Researcher: This site mixes exposed hydrophobic side chains with acidic groups and open backbone, so a binder has to cover greasy surface without stranding polar atoms. The target is a barstar (barnase inhibitor) domain-containing protein from Pseudomonadota, and the design is a helical minibinder of 65 residues.

Target sequence: MEMKALINYFYMDGNNIKEKKDFYIKLDEFLGFNAYVEGSAQVPVLDVLWDVMTCGAGLNCVLYWQHSESSKKNLGIEYFNKIIDTLKEVENYQIKQCELYEQYKNDSPFKFYLE

Starting binder: QKSPEELIKENAEKMEKAIKKLERIFEYYKGDYEAFKASKEAREVLKEVREYYFFIKRLIQRLLQ

Backbone model:
């Protein structure tokens, strides 16, 4: 029987999420993907996040977003909710990936929690 | 069944071929990066490259656990 991949647990202190770039720097630290593009006038951050996570980034990861209400206040409710909606869609997408495709059979879908 | 090491090598070779295909698509657009980036052809191949890359990463993690 093939061995299930271990789950990596990440804790992000939402008190330290003061602006959009703070979120992506922290996310990139645990996903291991250099999504931030220095000097870009465009910050296609949610589109890039979607693109990479639907290609397998974040599989076998659980994110605990601690003090998320602080992040919400700092980022503004509209942008914060767009992030949450994107992450929820990734969860659903990766559940299906792990159910439907052999290459993902030993992986667990991304999961996140607001605290 | 193939070992994680064999799968890594196989997917690295596929990724290399996909990157060469991206180069050919970029040449078709004559270096117009915005047109290249927006094209369906480039987006589909880039998706393949990303899938190979993240699969290789997961295979490496399995070897280390």

Modeller: Every structure and binding effect here is a computed prediction, not an experimental finding. Each trial is compared with the parent sequence, meaning the best design up to that point.

Researcher: The first change is E51L, in the binder's third helix, where the glutamate rests against target C55. What happens?

Modeller: Predicted binding is far weaker, and the binder has no reliable placement. Leucine would ordinarily suit a cysteine neighbour, so that contact alone does not explain the loss.

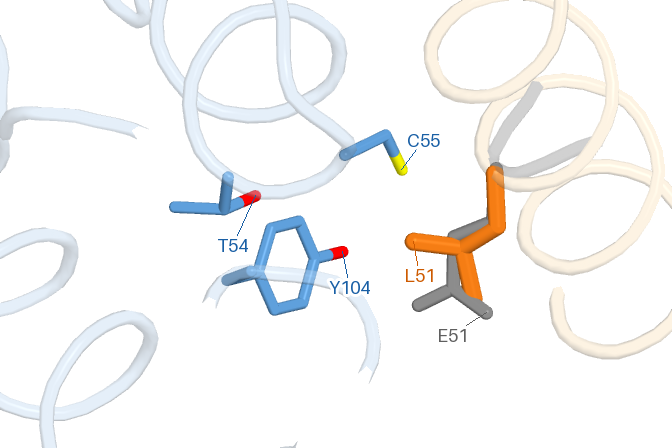
E51L overlaid on the parent pose, with the old side chain gray, the new one orange, and target T54, C55 and Y104 blue. Here and below, any dashes link polar atoms that lie close in one sampled model; a bond that most other predictions lack is treated as absent in the text.

Researcher: What about E16M, in the first helix? That glutamate has no lasting contact with the target.

Modeller: Expected affinity is about the same. Methionine does not engage the target either, which probably explains it, and the change is not kept.

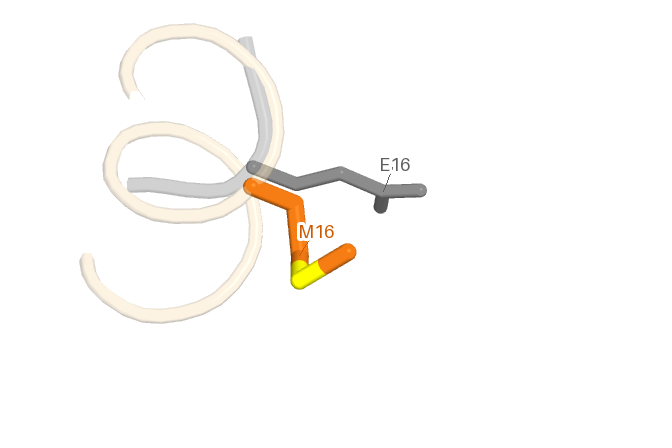
E16M, with no target residue near enough to draw.

Researcher: Binder R58, on the third helix, lies against target L59 and Y104 and forms a salt bridge with D107. How does R58Y fare?

Modeller: It is predicted to impair binding severely, leaving no trustworthy pose. Tyrosine offers packing surface but no positive charge, so losing the salt bridge is a plausible cause.

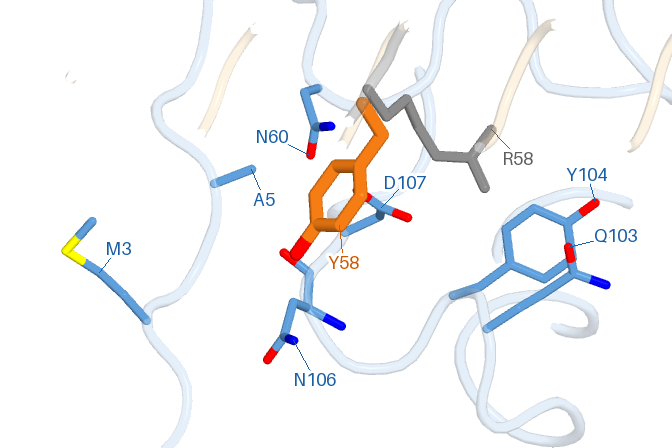
R58Y overlaid on the parent pose, near target residues including Y104, N106 and D107.

Researcher: A turn further along, binder R62 touches target A5. What does R62E do?

Modeller: This variant is expected to be a much weaker binder, with no dependable docking. The A5 contact says little about why, though the new negative charge may be repelled by nearby target E2 and D107.

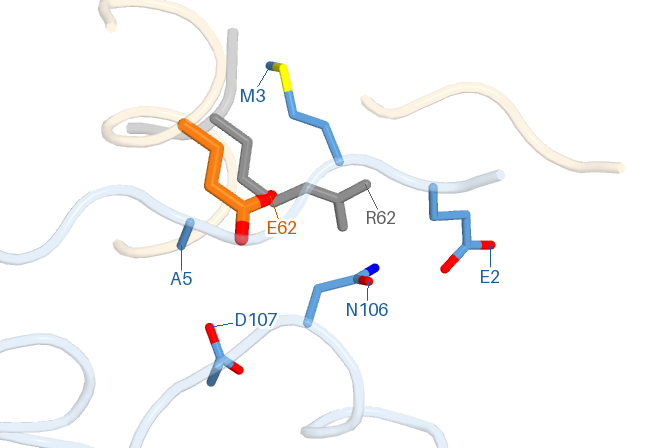
R62E overlaid on the parent pose, with target E2, M3, A5, N106 and D107.

Researcher: And F54Q? This third-helix ring sits among target F33, V52, C55, G56 and A57.

Modeller: The modelled interface deteriorates sharply, and no convincing pose emerges. A polar amide is probably a poor cover for this largely nonpolar patch.

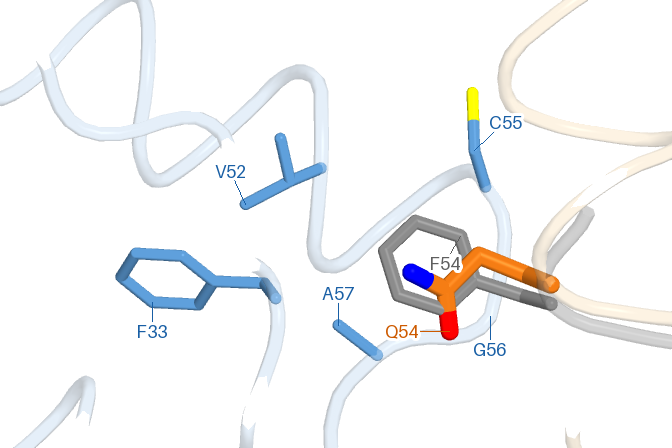
F54Q beside target F33, V52, C55, G56 and A57.

Researcher: Its neighbour in the binder, F55, leans on target Q103. What follows from F55D?

Modeller: Predicted binding is weaker. The aspartate only grazes target Q103 and Y104. Binder K47 gains contact with target C55, but binder F54 loses target F33, and binder K57 loses its hydrogen bond to the target's G32 backbone. A short, acidic side chain may cover this edge poorly.

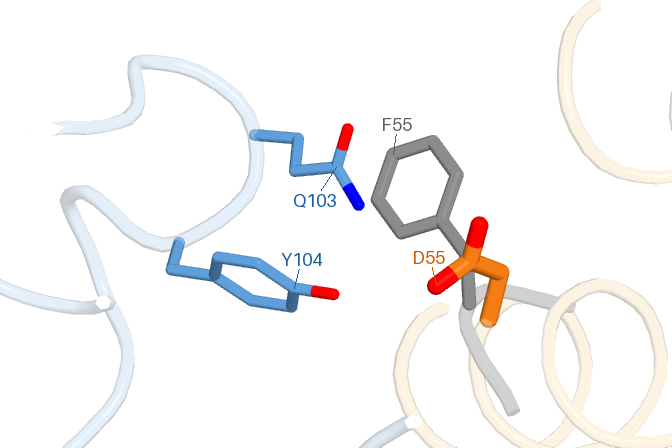
F55D with target Q103 and Y104.

Researcher: Suppose the ring on the patch around target V52 gains a hydroxyl, as F54Y?

Modeller: Predicted binding hardly moves, and the parent sequence stays. Tyrosine holds target C55, G56 and A57 but not F33 or V52, while binder K57 loses its backbone hydrogen bond to target L31. Set beside F54Q, this suggests that the aromatic ring matters more than its exact contacts.

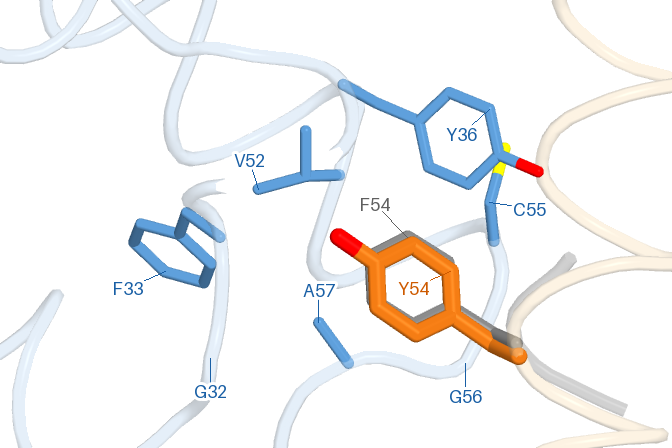
F54Y among target residues including F33, V52, C55, G56 and A57.

Researcher: R62N and Q65I come together. The arginine touches target A5, while the terminal glutamine contacts target L6 and hydrogen-bonds to the backbone of K4 and L6. What is the effect?

Modeller: The pair is expected to reduce affinity. The A5 and L6 packing survives, but isoleucine's side chain cannot make hydrogen bonds. Binder Y53 also replaces K57 in bonding to target G32. The lost terminal bonds may matter, though this trial cannot separate the changes.

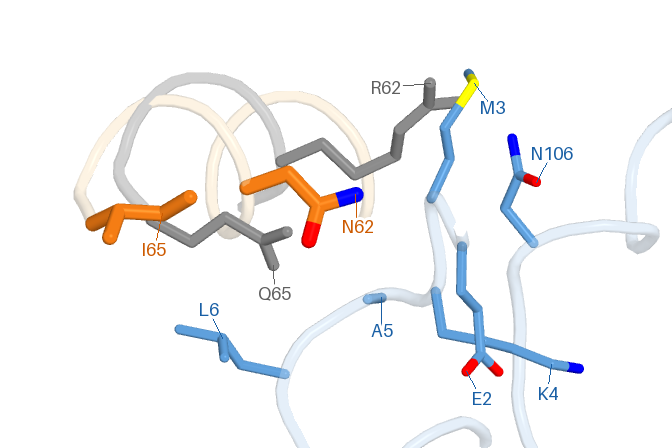
R62N and Q65I near target residues including K4, A5, L6 and N106.

Researcher: What of R50L with E51P? Both third-helix residues touch target C55, and the arginine also meets target V52 and pairs with D51.

Modeller: Predicted binding is much weaker, with no credible arrangement of the complex. Proline could disrupt the helix, and a salt bridge is removed too, so this result alone cannot assign the blame.

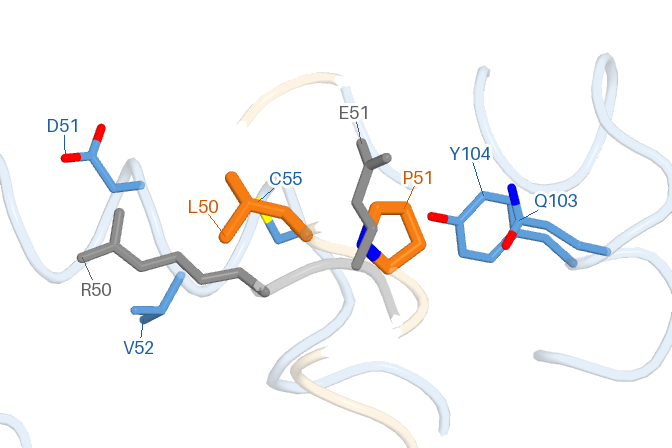
R50L and E51P overlaid on the parent pose, with target D51, V52, C55, Q103 and Y104.

Researcher: Another pair is F54V and R58K, altering the ring over target V52 and the arginine paired with target D107. How does that turn out?

Modeller: Together they are predicted to impair binding greatly, and the pose is unresolved. Valine may be too small for the patch, and lysine lacks arginine's reach and broad charged tip. Either or both could be responsible.

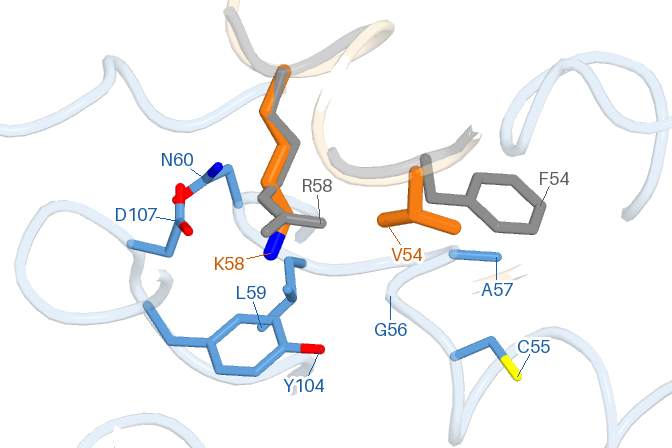
F54V and R58K overlaid on the parent pose, near target residues including C55, A57, L59 and D107.

Researcher: What does R50L do alone, replacing the arginine that contacts target D51, V52 and C55?

Modeller: The modelled interface improves, and R50L enters the parent sequence. Leucine gives up the salt bridge and settles against target F33 and C55, while binder K47 also reaches C55. A hydrophobic side chain seems to fit these neighbours better. This points to proline as the likely problem in the earlier pair.

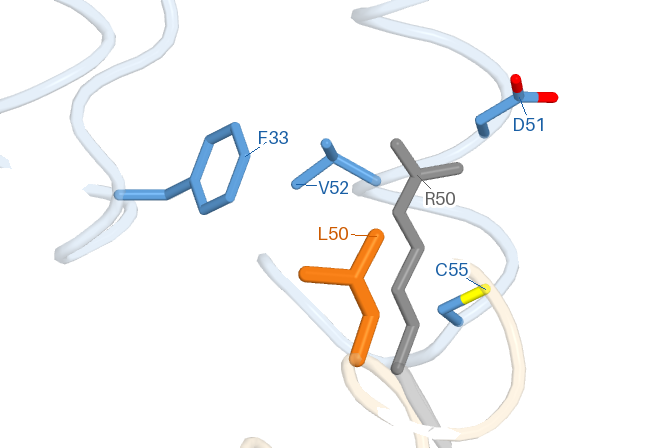
R50L with target F33, D51, V52 and C55.

Researcher: On that background, what about Q65V, at the glutamine that hydrogen-bonds to the backbone of target K4 and L6?

Modeller: It is expected to be a weaker binder. Valine still touches L6, but the hydrogen bonds vanish, and binder R62 loses target A5 and N106. As with isoleucine, a nonpolar side chain apparently fastens this end less well.

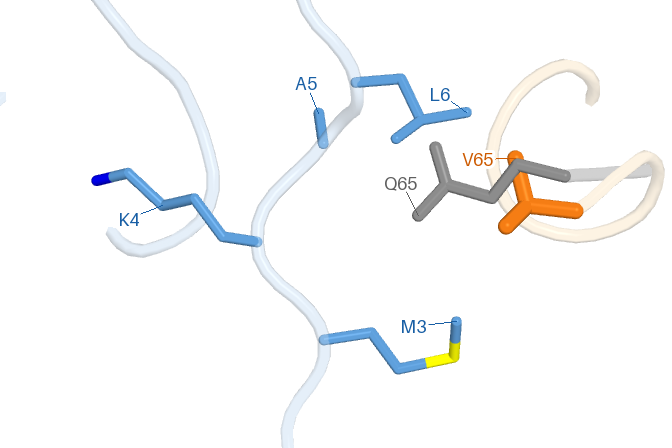
Q65V beside target M3, K4, A5 and L6.

Researcher: Binder K47, in the third helix, now forms a salt bridge with target D51 and touches C55. Does K47R matter?

Modeller: It is expected to enhance affinity, and it is carried forward. Arginine preserves those contacts and adds a hydrogen bond to target T54, probably because its guanidinium group can serve neighbouring partners at once. Elsewhere, binder F55 gains contact with target Q103, while binder R62 loses target A5 and binder Q65 loses its bond to target K4.

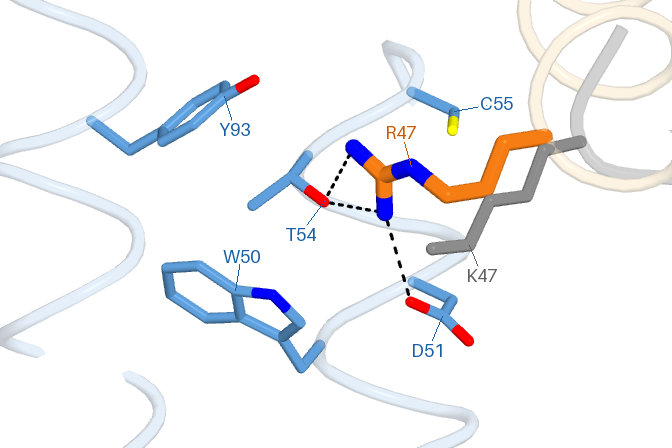
K47R with target W50, D51, T54, C55 and Y93.

Researcher: Next come K37Y in the second helix and L46F in the third. Neither old residue touches the target consistently. What results?

Modeller: Predicted binding is stronger, and both join the parent sequence. The tyrosine lies against target P44, D47 and V48, hydrogen-bonding to the D47 backbone and to D51, whereas the phenylalanine merely brushes target F33. Binder R43, R47 and L50 gain packing against target D51, although binder L50 and F54 lose target F33 and binder K57 loses its bond to target G32. The tyrosine's new foothold is a plausible explanation, but neither change is tested alone.

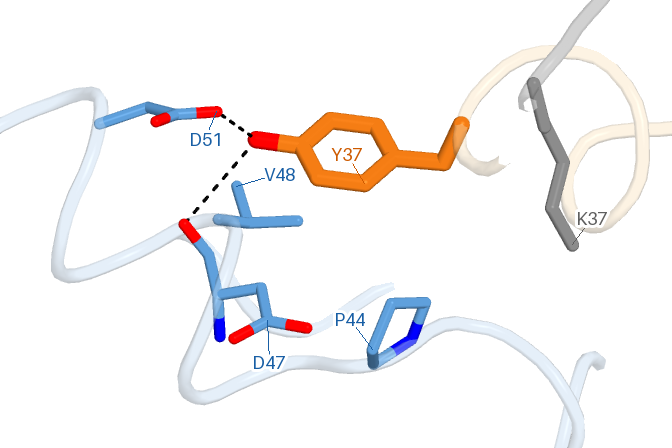
K37Y with target P44, D47, V48 and D51.

Researcher: How about F55R with I56T, in the third helix? The phenylalanine contacts target Q103, and the isoleucine has no regular target partner.

Modeller: Expected affinity is essentially unchanged, so neither is kept. Arginine still meets Q103, and threonine stays off the target. Binder F46 and L50 gain packing with target F33, and binder Q65 with target A5. Arginine's long chain may stand in for the ring in a way that aspartate cannot.

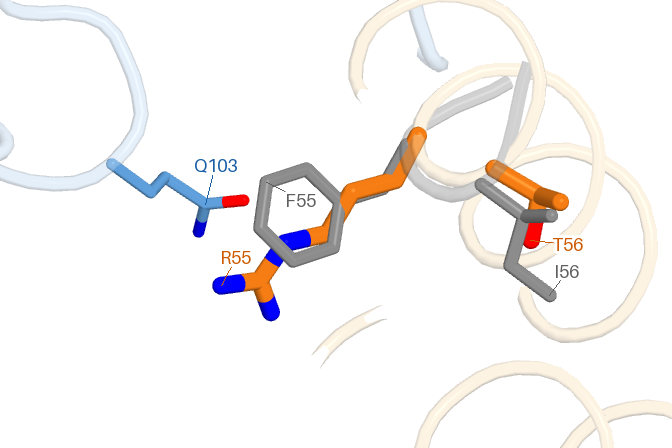
F55R and I56T with target Q103.

Researcher: Binder Y33, on the second helix, rests on target V43. What does Y33F do?

Modeller: The modelled interface is about as good as before, and the parent sequence keeps tyrosine. Phenylalanine makes the same contact, suggesting that the hydroxyl contributes little.

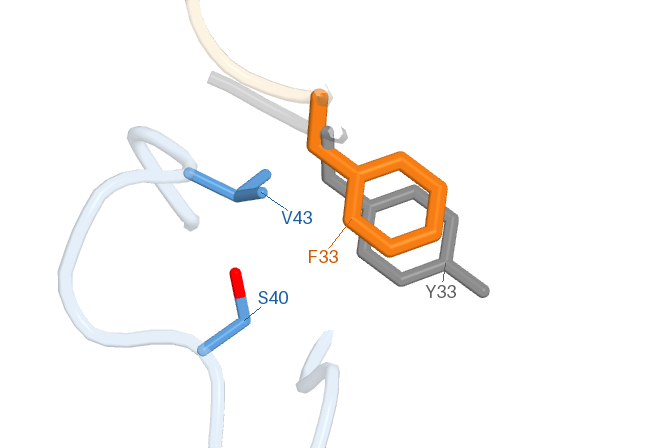
Y33F beside target S40 and V43.

Researcher: And R43G? This third-helix arginine lies against target D51 in a salt bridge.

Modeller: That is expected to reduce affinity greatly. Glycine makes no lasting contact, and binder Y37 loses its hold on target P44 and D47. Binder L50 and F54 regain target F33, and binder K57 its bond to target G32, without making up the loss. The arginine probably supplies a complementary charge and helps seat Y37, and glycine may also loosen the helix.

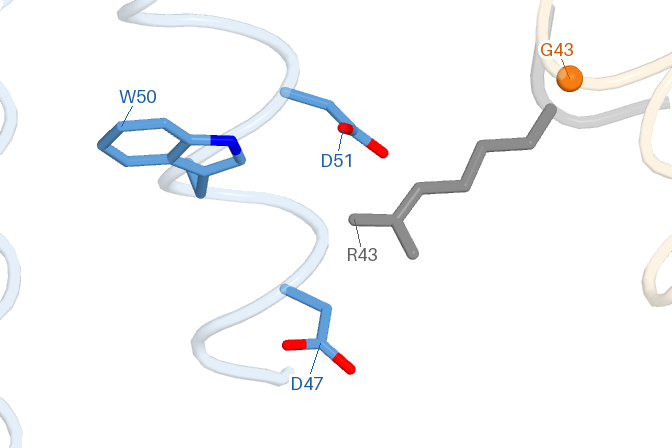
R43G with target D47, W50 and D51.

Researcher: What happens with Y37H and F55S? The tyrosine engages target P44, D47, V48 and D51, and the phenylalanine touches target Q103.

Modeller: The modelled interface deteriorates. Neither new residue keeps a steady hold on the target. Binder R43 loses packing against target D51, while binder L50 and F54 recover target F33. Both smaller side chains may fall short of their partners, but their shares of the loss are unknown.

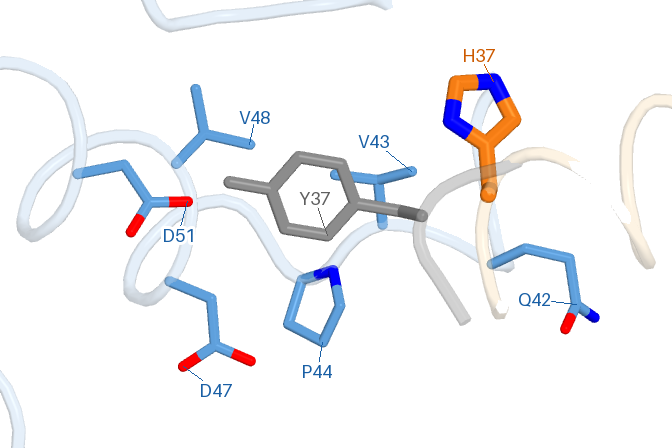
Y37H with target Q42, V43, P44, D47, V48 and D51.

Researcher: Which design comes out best overall?

Modeller: The one carrying K37Y, L46F, K47R and R50L. It is expected to be a far stronger binder than the starting design, and its interface is predicted with confidence.

Final binder: QKSPEELIKENAEKMEKAIKKLERIFEYYKGDYEAFYASKEAREVFREVLEYYFFIKRLIQRLLQ

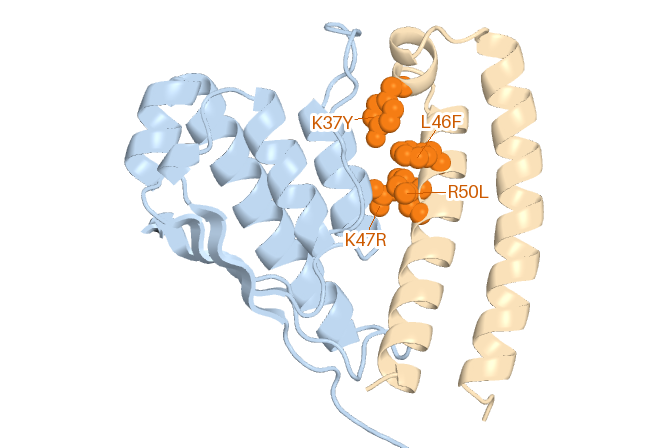
The final complex, with the target pale blue, the binder pale orange, and side chains that differ from the start as orange spheres.

Researcher: So what does this target want from a binder?

Modeller: The predictions favor a hydrophobic centre flanked by positive charge. At the centre, they prefer leucine at binder position 50 and an aromatic ring at 54, covering target V52, C55, G56 and A57. On one side, binder R43 and R47 pair with target D51, and on the other, binder R58 pairs with target D107.

Around the edges, they favor binder Y37, introduced together with F46, for packing and hydrogen bonds near target D47, and binder Q65 for bonding to the target backbone. Either tyrosine or phenylalanine serves at binder position 33, and position 55 appears to need a side chain large enough to reach target Q103. Binder E51 is best retained, although its contacts do not reveal why.

In the binder, the predictions argue against acidic residues at 55 and 62, glutamine at 54, branched hydrophobic residues at 65, proline within the contact helix, and giving up the arginines at 43 and 58.